The binder covers a surface of SecB, a bacterial protein-export chaperone, where an exposed stretch of β-strand runs beside helices. The strand alternates polar and hydrophobic side chains, and the helices add a largely nonpolar patch. The binder is a 77-residue miniprotein.

Target sequence: MAEQKTDGIDTNPVTVALQRVYVKDSSFEAPNSPAIFSGEWRPNVSLNIATKTSELGDGAYEAVLSLTTEAKQGDKTAFLIEVEQAGVFILKGLQAEDLQRALITFCPQQLYPYAREVVADMSTKGGFPALQLQPVNFDAVAAEAIRRQQQEQPAQPDAAPEASH

Starting binder: NHHIYFFLVIYIHHYEDEDGNQYLIQVMKLFPEGEEKNIERIENIEIFEKDGELIARGTVIYEDGEEEEMEVPIPVQ

Structure prediction before any mutation:
């Protein structure tokens, strides 16, 4: 039986590694405590996620996943949490298009569980039930965002830009 | 120094209608470097069904005060 093991790396080796995971910044504000605790806990929750990458050289990149989440009870802010979750990734051997995709999908996808834990921990420390963020499929989100961007490329301003306000 | 290629901004809002039904509304935008802006909130939210999918419609309010009408499918849990 021929040796099945593929000790050979493909002729186009790809390196993908996460060297470091760290929080660059975090904050928690609960402007309406303790009064907010008197009400029923049925918060409206919103979450902003922003991704940013910086090239460090030699195939290394810093990816930062910024999460801002606000929980409102009625019209009052129960808490506001901000987290900048970062990681240093080694990404080598990728074509430019694949590299760009990895930076806005794969990298934040690896960081998101860490950021979710920070949010849950901080909300609990604020005296609230732990806020457990739902999973996010960054690949699906980016694919849809790219698709929509391509559909609006024909810049045709027969009228004023849409800005409806 | 650094190069910033693209910014992916995702806004996720837990919405409860008058009947107590809960929905997860997800809006995403891809910005070129230097043009990114966060979504502050969504107003005038309507939920309706289209072709077997739930759709959220509303007015997106950006941090700079700009407004945009949007329709997005509501993701499956």
């Amino acid at each position: 039986m021929a040796e099945q093991k593929t000790d050979g790396i493909d002729t186009n080796p790809v390196t993908v590694a996460l060297q470091r995971v760290y929080v660059k910044d975090s904050s928690f504000e609960a402007p309406n405590s303790p009064a907010i605790f008197s009400g029923e806990w049925r918060p409206n929750v919103s979450l902003n996620i922003a991704t940013k990458t910086s090239e460090l050289g030699d195939g290394a990149y810093e990816a930062v996943l910024s999460l801002t989440t606000e929980a409102k009870q009625g019209d009052k802010t129960a808490f506001l949490i901000e987290v900048e979750q970062a990681g240093v990734f080694i990404l080598k051997g990728l074509q430019a298009e694949d590299l760009q995709r990895a930076l806005i999908t794969f990298c934040p996808q690896q960081l998101y569980p860490y950021a979710r834990e920070v949010v849950a921990d901080m909300s609990t420390k604020g005296g609230f039930p732990a806020l457990q963020l739902q999973p996010v499929n960054f690949d699906a989100v980016a694919a849809e965002a790219i698709r929509r961007q391509q559909q609006e490329q024909p810049a045709q301003p027969d009228a004023a830009p849409e800005a409806s306000h | 120094n650094h190069h910033i290629y693209f910014f992916l901004v995702i806004y996720i809002h837990h919405y409860e209608d008058e009947d107590g039904n809960q929905y997860l509304i997800q809006v995403m935008k891809l910005f070129p470097e230097g043009e990114e802006k966060n979504i502050e909130r969504i107003e005038n939210i309507e939920i309706f069904e289209k072709d077997g999918e739930l759709i959220a419609r509303g007015t997106v309010i950006y941090e700079d005060g700009e407004e945009e009408e949007m329709e997005v499918p509501i993701p499956v849990q």

All structures here are computed, as is every verdict on whether an edit helps, hurts or leaves binding alone. The starting binder has no reliable modelled placement on SecB and serves as the initial running best. Edits always refer to the binder.

Would H2Q/I4P/L8W/E67K be preferred over the running best for engaging the target?

Prediction: No, the running best is expected to bind better and stays. The edits alter the N-terminal loop, put a bulky ring in the first strand and reverse a charge in the sixth. Neither design docks convincingly, so no contact explains the decline.

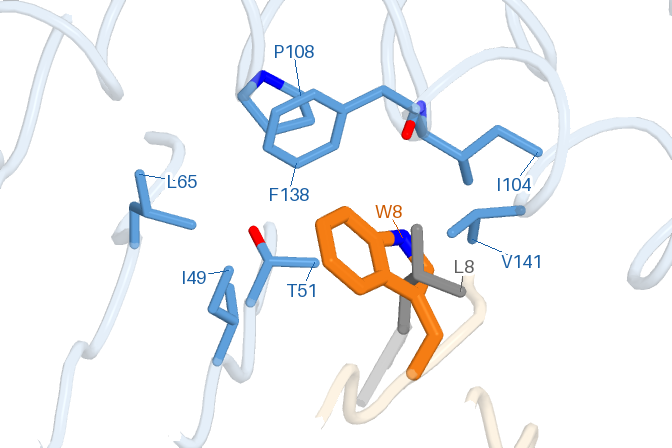
L8W is shown with target I49, T51, I104 and F138, with the old side chain gray, the new one orange and target residues blue. Only one of the repeated predictions is pictured each time, with dashes for its possible hydrogen bonds; the description keeps to bonds found in a majority of the models.

How does Y11P/M28R/I39V/E68L bind compared with the running best?

Prediction: It binds more weakly in the model and is dropped. Proline at 11 removes a backbone NH from the first strand, which generally disfavors a sheet. That is only a possible cause, since the second strand, a loop and the sixth strand also change and the placement remains uncertain.

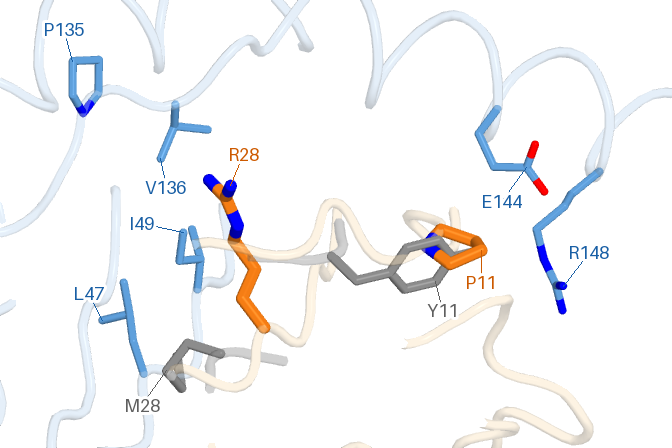
M28R and Y11P are shown with target L47, I49, E144 and R148, the old binder laid onto the new pose.

Does H14T reduce binding to the target?

Prediction: No, computed binding holds about level, and the running best stays. Threonine generally suits strands, but placing it here in the first strand yields no dependable interface.

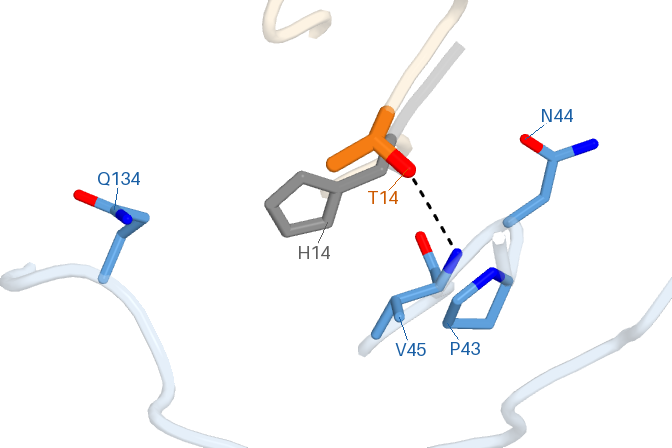
H14T is shown with target P43, N44, V45 and Q134.

Does Y5F/L8V weaken or strengthen the association with the target?

Prediction: It does neither in the model and is not kept. The loop loses a hydroxyl and the first strand gets a smaller hydrophobic side chain. With both designs unsettled on SecB, this says little about what either position needs.

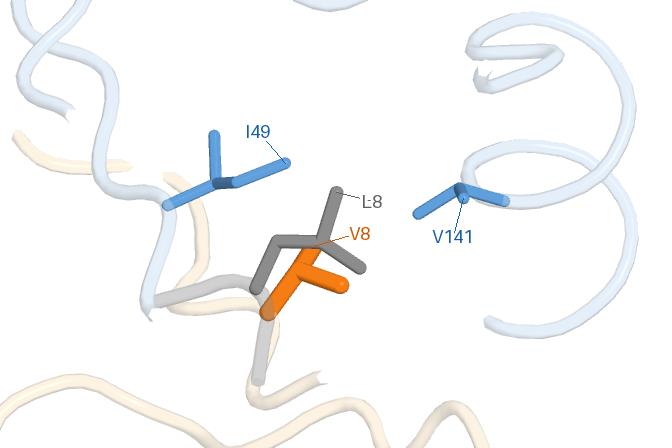
L8V is shown with target I49 and V141, the old binder laid onto the new pose.

Would Y11F/I39E/E66K/E71Y be favored over the running best?

Prediction: No, the starting binder is expected to bind better and remains in place. The edits remove a hydroxyl from the first strand, add a charge to a loop and replace acids in the sixth strand. Again there are no trustworthy contacts to interpret.

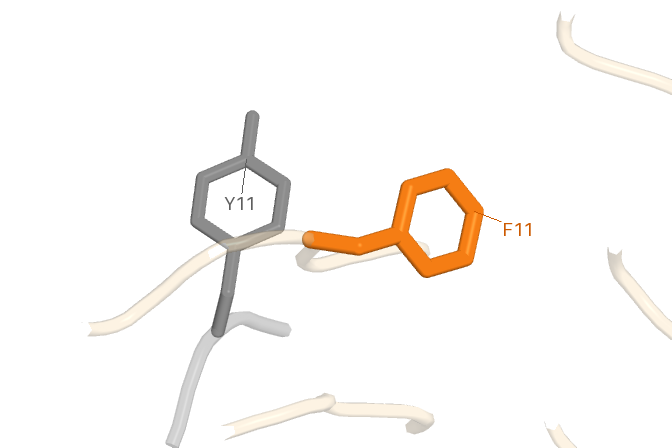
Y11F is shown with the old binder laid onto the new pose and no target residue near enough to draw.

How does the binding of I4K/H14N compare with that of the running best?

Prediction: It binds far more tightly in the model and becomes the running best. A defined placement now appears. In the binder's N-terminal loop, K4 forms a salt bridge with target E55, while binder N14 hydrogen-bonds to target V45, backbone to backbone. These contacts lie at opposite ends of the target strand and plausibly set the binder's alignment along it. Neither edit is isolated, and a backbone bond does not explain why asparagine should suit position 14.

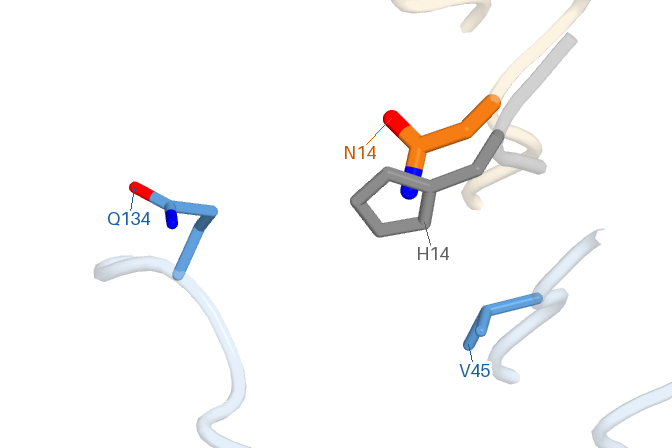
H14N is shown with target V45 and Q134.

Does M28V reduce binding to the target?

Prediction: No, it increases predicted binding and is carried forward. In the binder's second strand, M28 lies against V141, E144 and A145 of a target helix. Valine keeps V141 and A145 but leaves E144, and binder L8 loses touch with V141. The gain therefore does not come from added contacts. A compact, strand-favoring side chain may simply fit this nonpolar spot better than a long, flexible one.

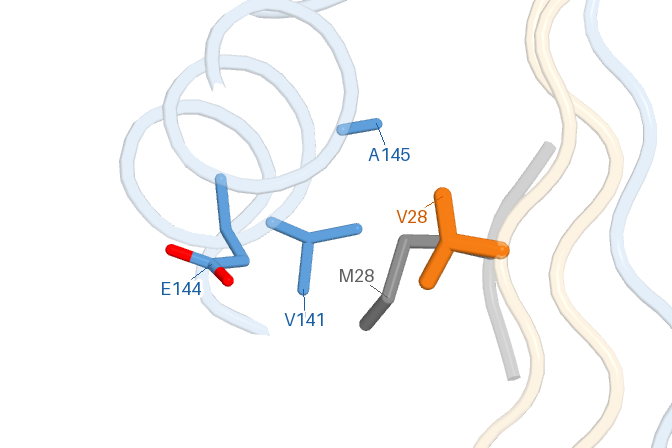
M28V is shown with target V141, E144 and A145.

Does F6V/F7W/L8Q/N14L strengthen or weaken the association?

Prediction: It greatly weakens the modelled association and is discarded. All the edits fall in the binder's first strand. Beforehand, F7 rests on target T51, K52 and T53, while L8 pairs with the T51 backbone and touches A142. Binder F6 makes a backbone hydrogen bond to target Q100, and binder N14 bonds to N44 and V45. Afterward, no credible placement remains. Polar glutamine may suit the nonpolar contact at position 8 poorly, but the blame cannot be assigned.

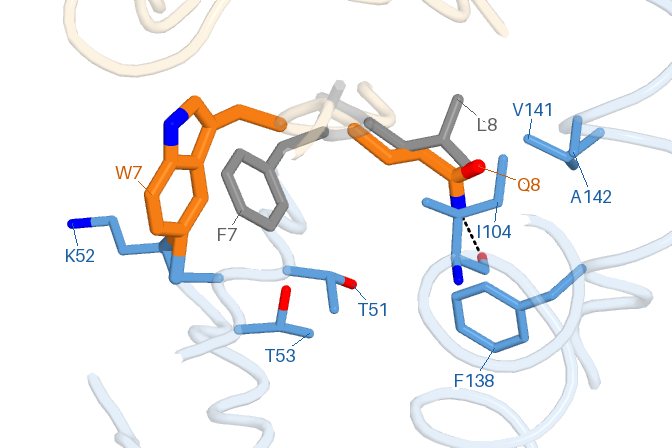
L8Q and F7W are shown with target T51, K52, T53, F138 and A142.

Would K4E/L30F be preferred for engaging SecB?

Prediction: No, the running best is expected to bind far better and stays. In this comparison binder K4 only grazes target Q100, and glutamate makes no lasting contact. In the second strand, L30 touches target A145 and I146. Phenylalanine adds I104 and A142, while binder L8 loses A142. The ring may crowd its neighbor, or the new acid may be repelled by target E55.

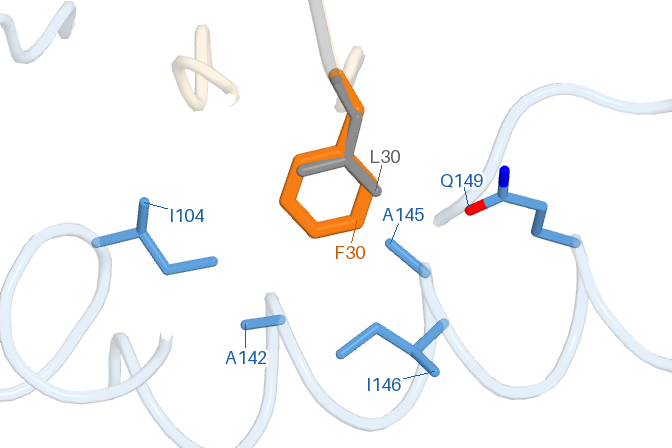
L30F is shown with target I104, A142, A145, I146 and Q149.

How does F7Y/H13E bind relative to the running best?

Prediction: It binds more tightly in the model and becomes the running best. Tyrosine at 7 keeps the ring against target T51, K52 and T53 and adds a hydrogen bond to the T53 backbone. Further along the same strand, E13 lies against target S46, to which H13 was hydrogen-bonded. Binder Y11 also loses its bond to S46, while binder E36 gains a salt bridge with target K52. The new hydroxyl is an attractive explanation, though the edits are not separated.

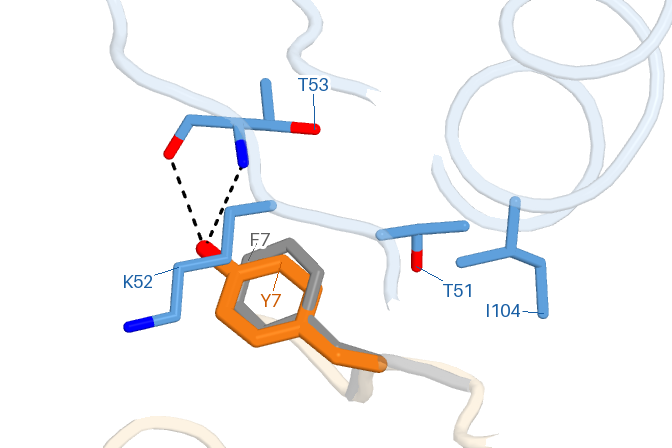
F7Y is shown with target T51, K52, T53 and I104.

Does K4G/Y7W reduce binding to SecB?

Prediction: Yes, it reduces computed binding and is dropped. Glycine gives up the salt bridge that K4 makes with target E55 in the running best, and binder Y5 loses E55 too. Tryptophan reaches target I104 but loses T51 and the hydrogen bond to T53. Binder L30 gains contact with target A145 and I146, yet the extra hydrophobic packing apparently cannot replace the polar anchors.

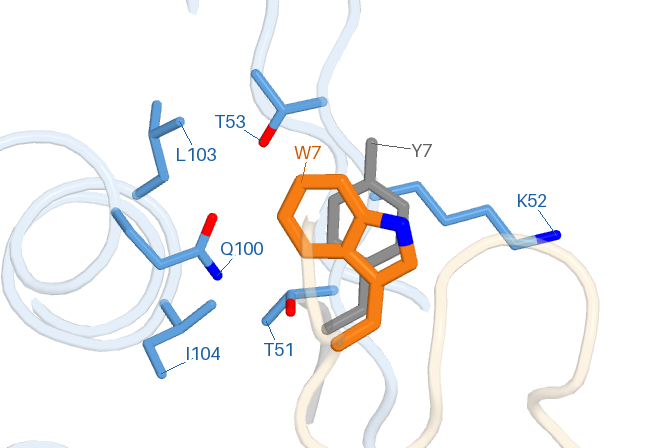
Y7W is shown with target T51, K52, T53 and I104.

Does K4E/E13D weaken or strengthen the association?

Prediction: It weakens the modelled association greatly and is not kept. Glutamate at 4 loses the bridge to target E55 and only brushes Q100, and binder Y5 again parts from E55. The shorter D13 only skims target V45 and S46, while binder L30 picks up I146. Both designs containing K4E fare far worse, which fits charge repulsion near E55, although each carries another edit.

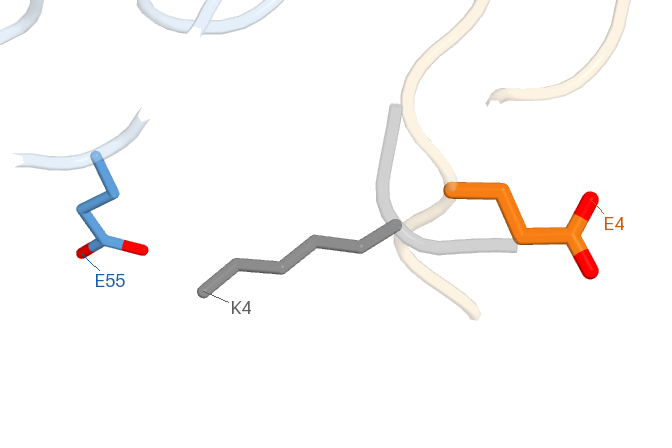
K4E is shown with target E55.

Would Y5F/I10V be favored over the running best?

Prediction: No, the running best is expected to bind better and is retained. Without its hydroxyl, binder residue 5 loses the hydrogen bond to target E55 and settles against L99 and L103. In the first strand, V10 preserves backbone pairing with target I49 but loses the packing of I10 against I49, F138 and V141. The bridge from binder E36 to target K52 also goes, while binder L30 gains I146. Valine seems too short to fill this hydrophobic patch, though either edit could cause the decline.

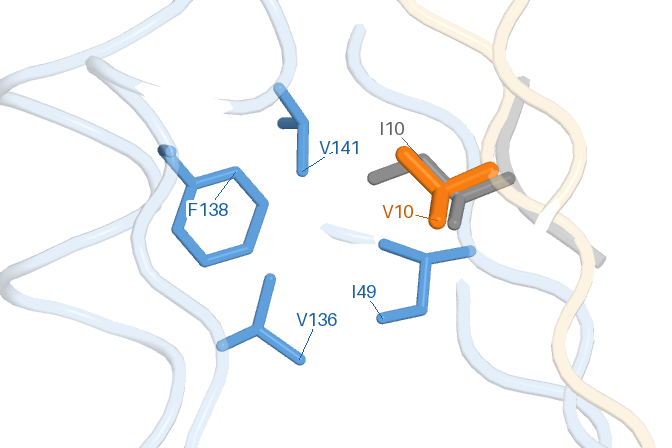
I10V is shown with target I49, V136, F138 and V141.

How does Y11L/I39N compare with the running best in binding?

Prediction: It binds more weakly in the model and is set aside. Binder Y11 lies against target S46, whereas leucine only grazes L47 and N48. Loop residue 39 keeps its backbone hydrogen bond to target N48, and binder Y5 loses its packing against E55. A broad ring may cover this polar face of the strand better than leucine, but an effect of I39N cannot be excluded.

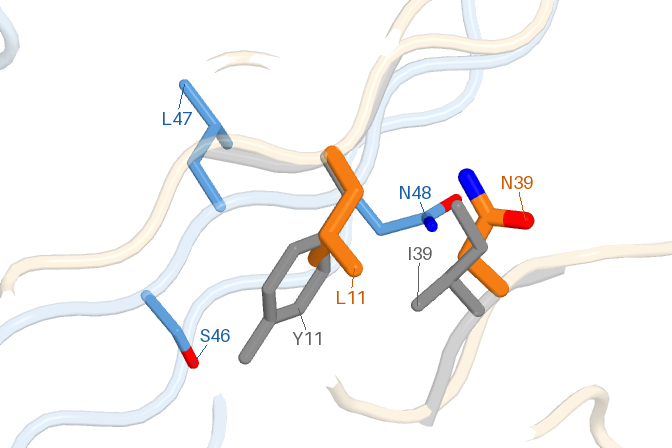
Y11L and I39N are shown with target S46, L47 and N48.

Does Y7F/E13R reduce binding?

Prediction: Yes, predicted binding falls, and the running best stays. Phenylalanine keeps target T51 and K52 but loses T53 and its hydrogen bond. Arginine still touches target S46, as glutamate did. Binder E36 loses its bridge to target K52, and binder E71 its backbone bond to R148. This again fits a role for the Y7 hydroxyl, but position 13 changes charge at the same time.

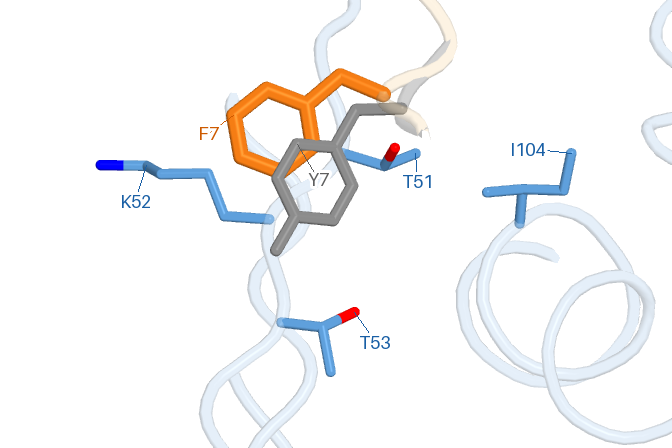
Y7F is shown with target T51, K52, T53 and I104.

Does Q26K/I42L/L54P/G58L strengthen or weaken the association?

Prediction: It strengthens the modelled association and is carried forward. Binder residue 26, in the second strand, only brushes target V141 before and after. Positions 42, 54 and 58, in the third and fifth strands, make no sustained target contact. Binder Y5 shifts its packing from target E55 to Y61, and binder E71 loses its bond to R148. These contacts do not explain the gain, which may arise within the binder's own fold.

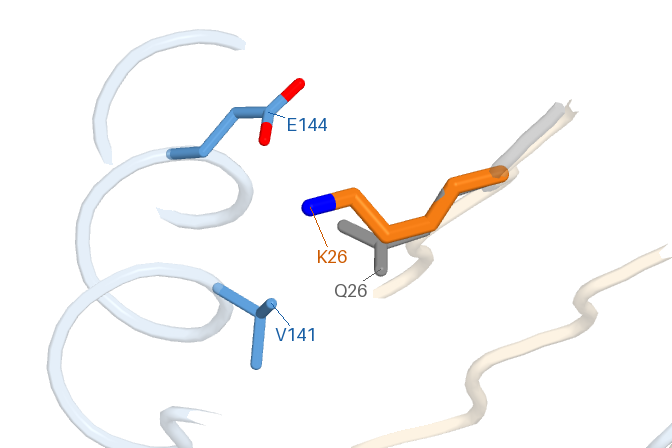
Q26K is shown with target V141 and E144.

This last design is the overall best. It combines I4K/F7Y/H13E/H14N/Q26K/M28V/I42L/L54P/G58L, has a confidently modelled interface and is predicted to bind far better than the start.

Final binder: NHHKYFYLVIYIENYEDEDGNQYLIKVVKLFPEGEEKNIERLENIEIFEKDGEPIARLTVIYEDGEEEEMEVPIPVQ

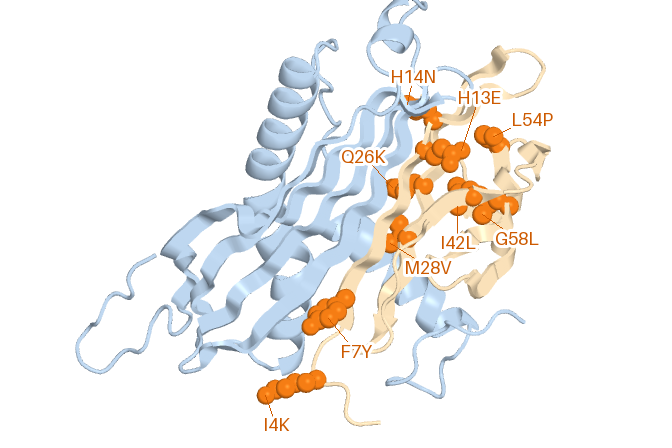
The final complex is shown with the target pale blue, the binder pale orange and side chains that differ from the start as orange spheres.

Against this target, the predictions favor a binder that extends SecB's sheet, with binder L8, I10, I12 and N14 pairing through their backbones with target T51, I49, L47 and V45. They favor hydrophobic side chains on the face toward the helices: leucine at 8 against target A142, isoleucine at 10 against F138 and V141, isoleucine at 12 against L47, and compact valine at 28 against V141.

Around this core they favor polar anchors. Binder K4 and Y5 engage target E55, Y7 bonds to the T53 backbone, and Y11 covers S46 and N48. From a binder loop, E36 pairs with target K52, while N38 and I39 bond to N48.

The predictions disfavor designs with an acid or glycine at 4, a tyrosine removed from 5, 7 or 11, a shorter side chain at 10, or extra bulk at 7 or 30. These cautions come from combined edits, so each is an inference about its position.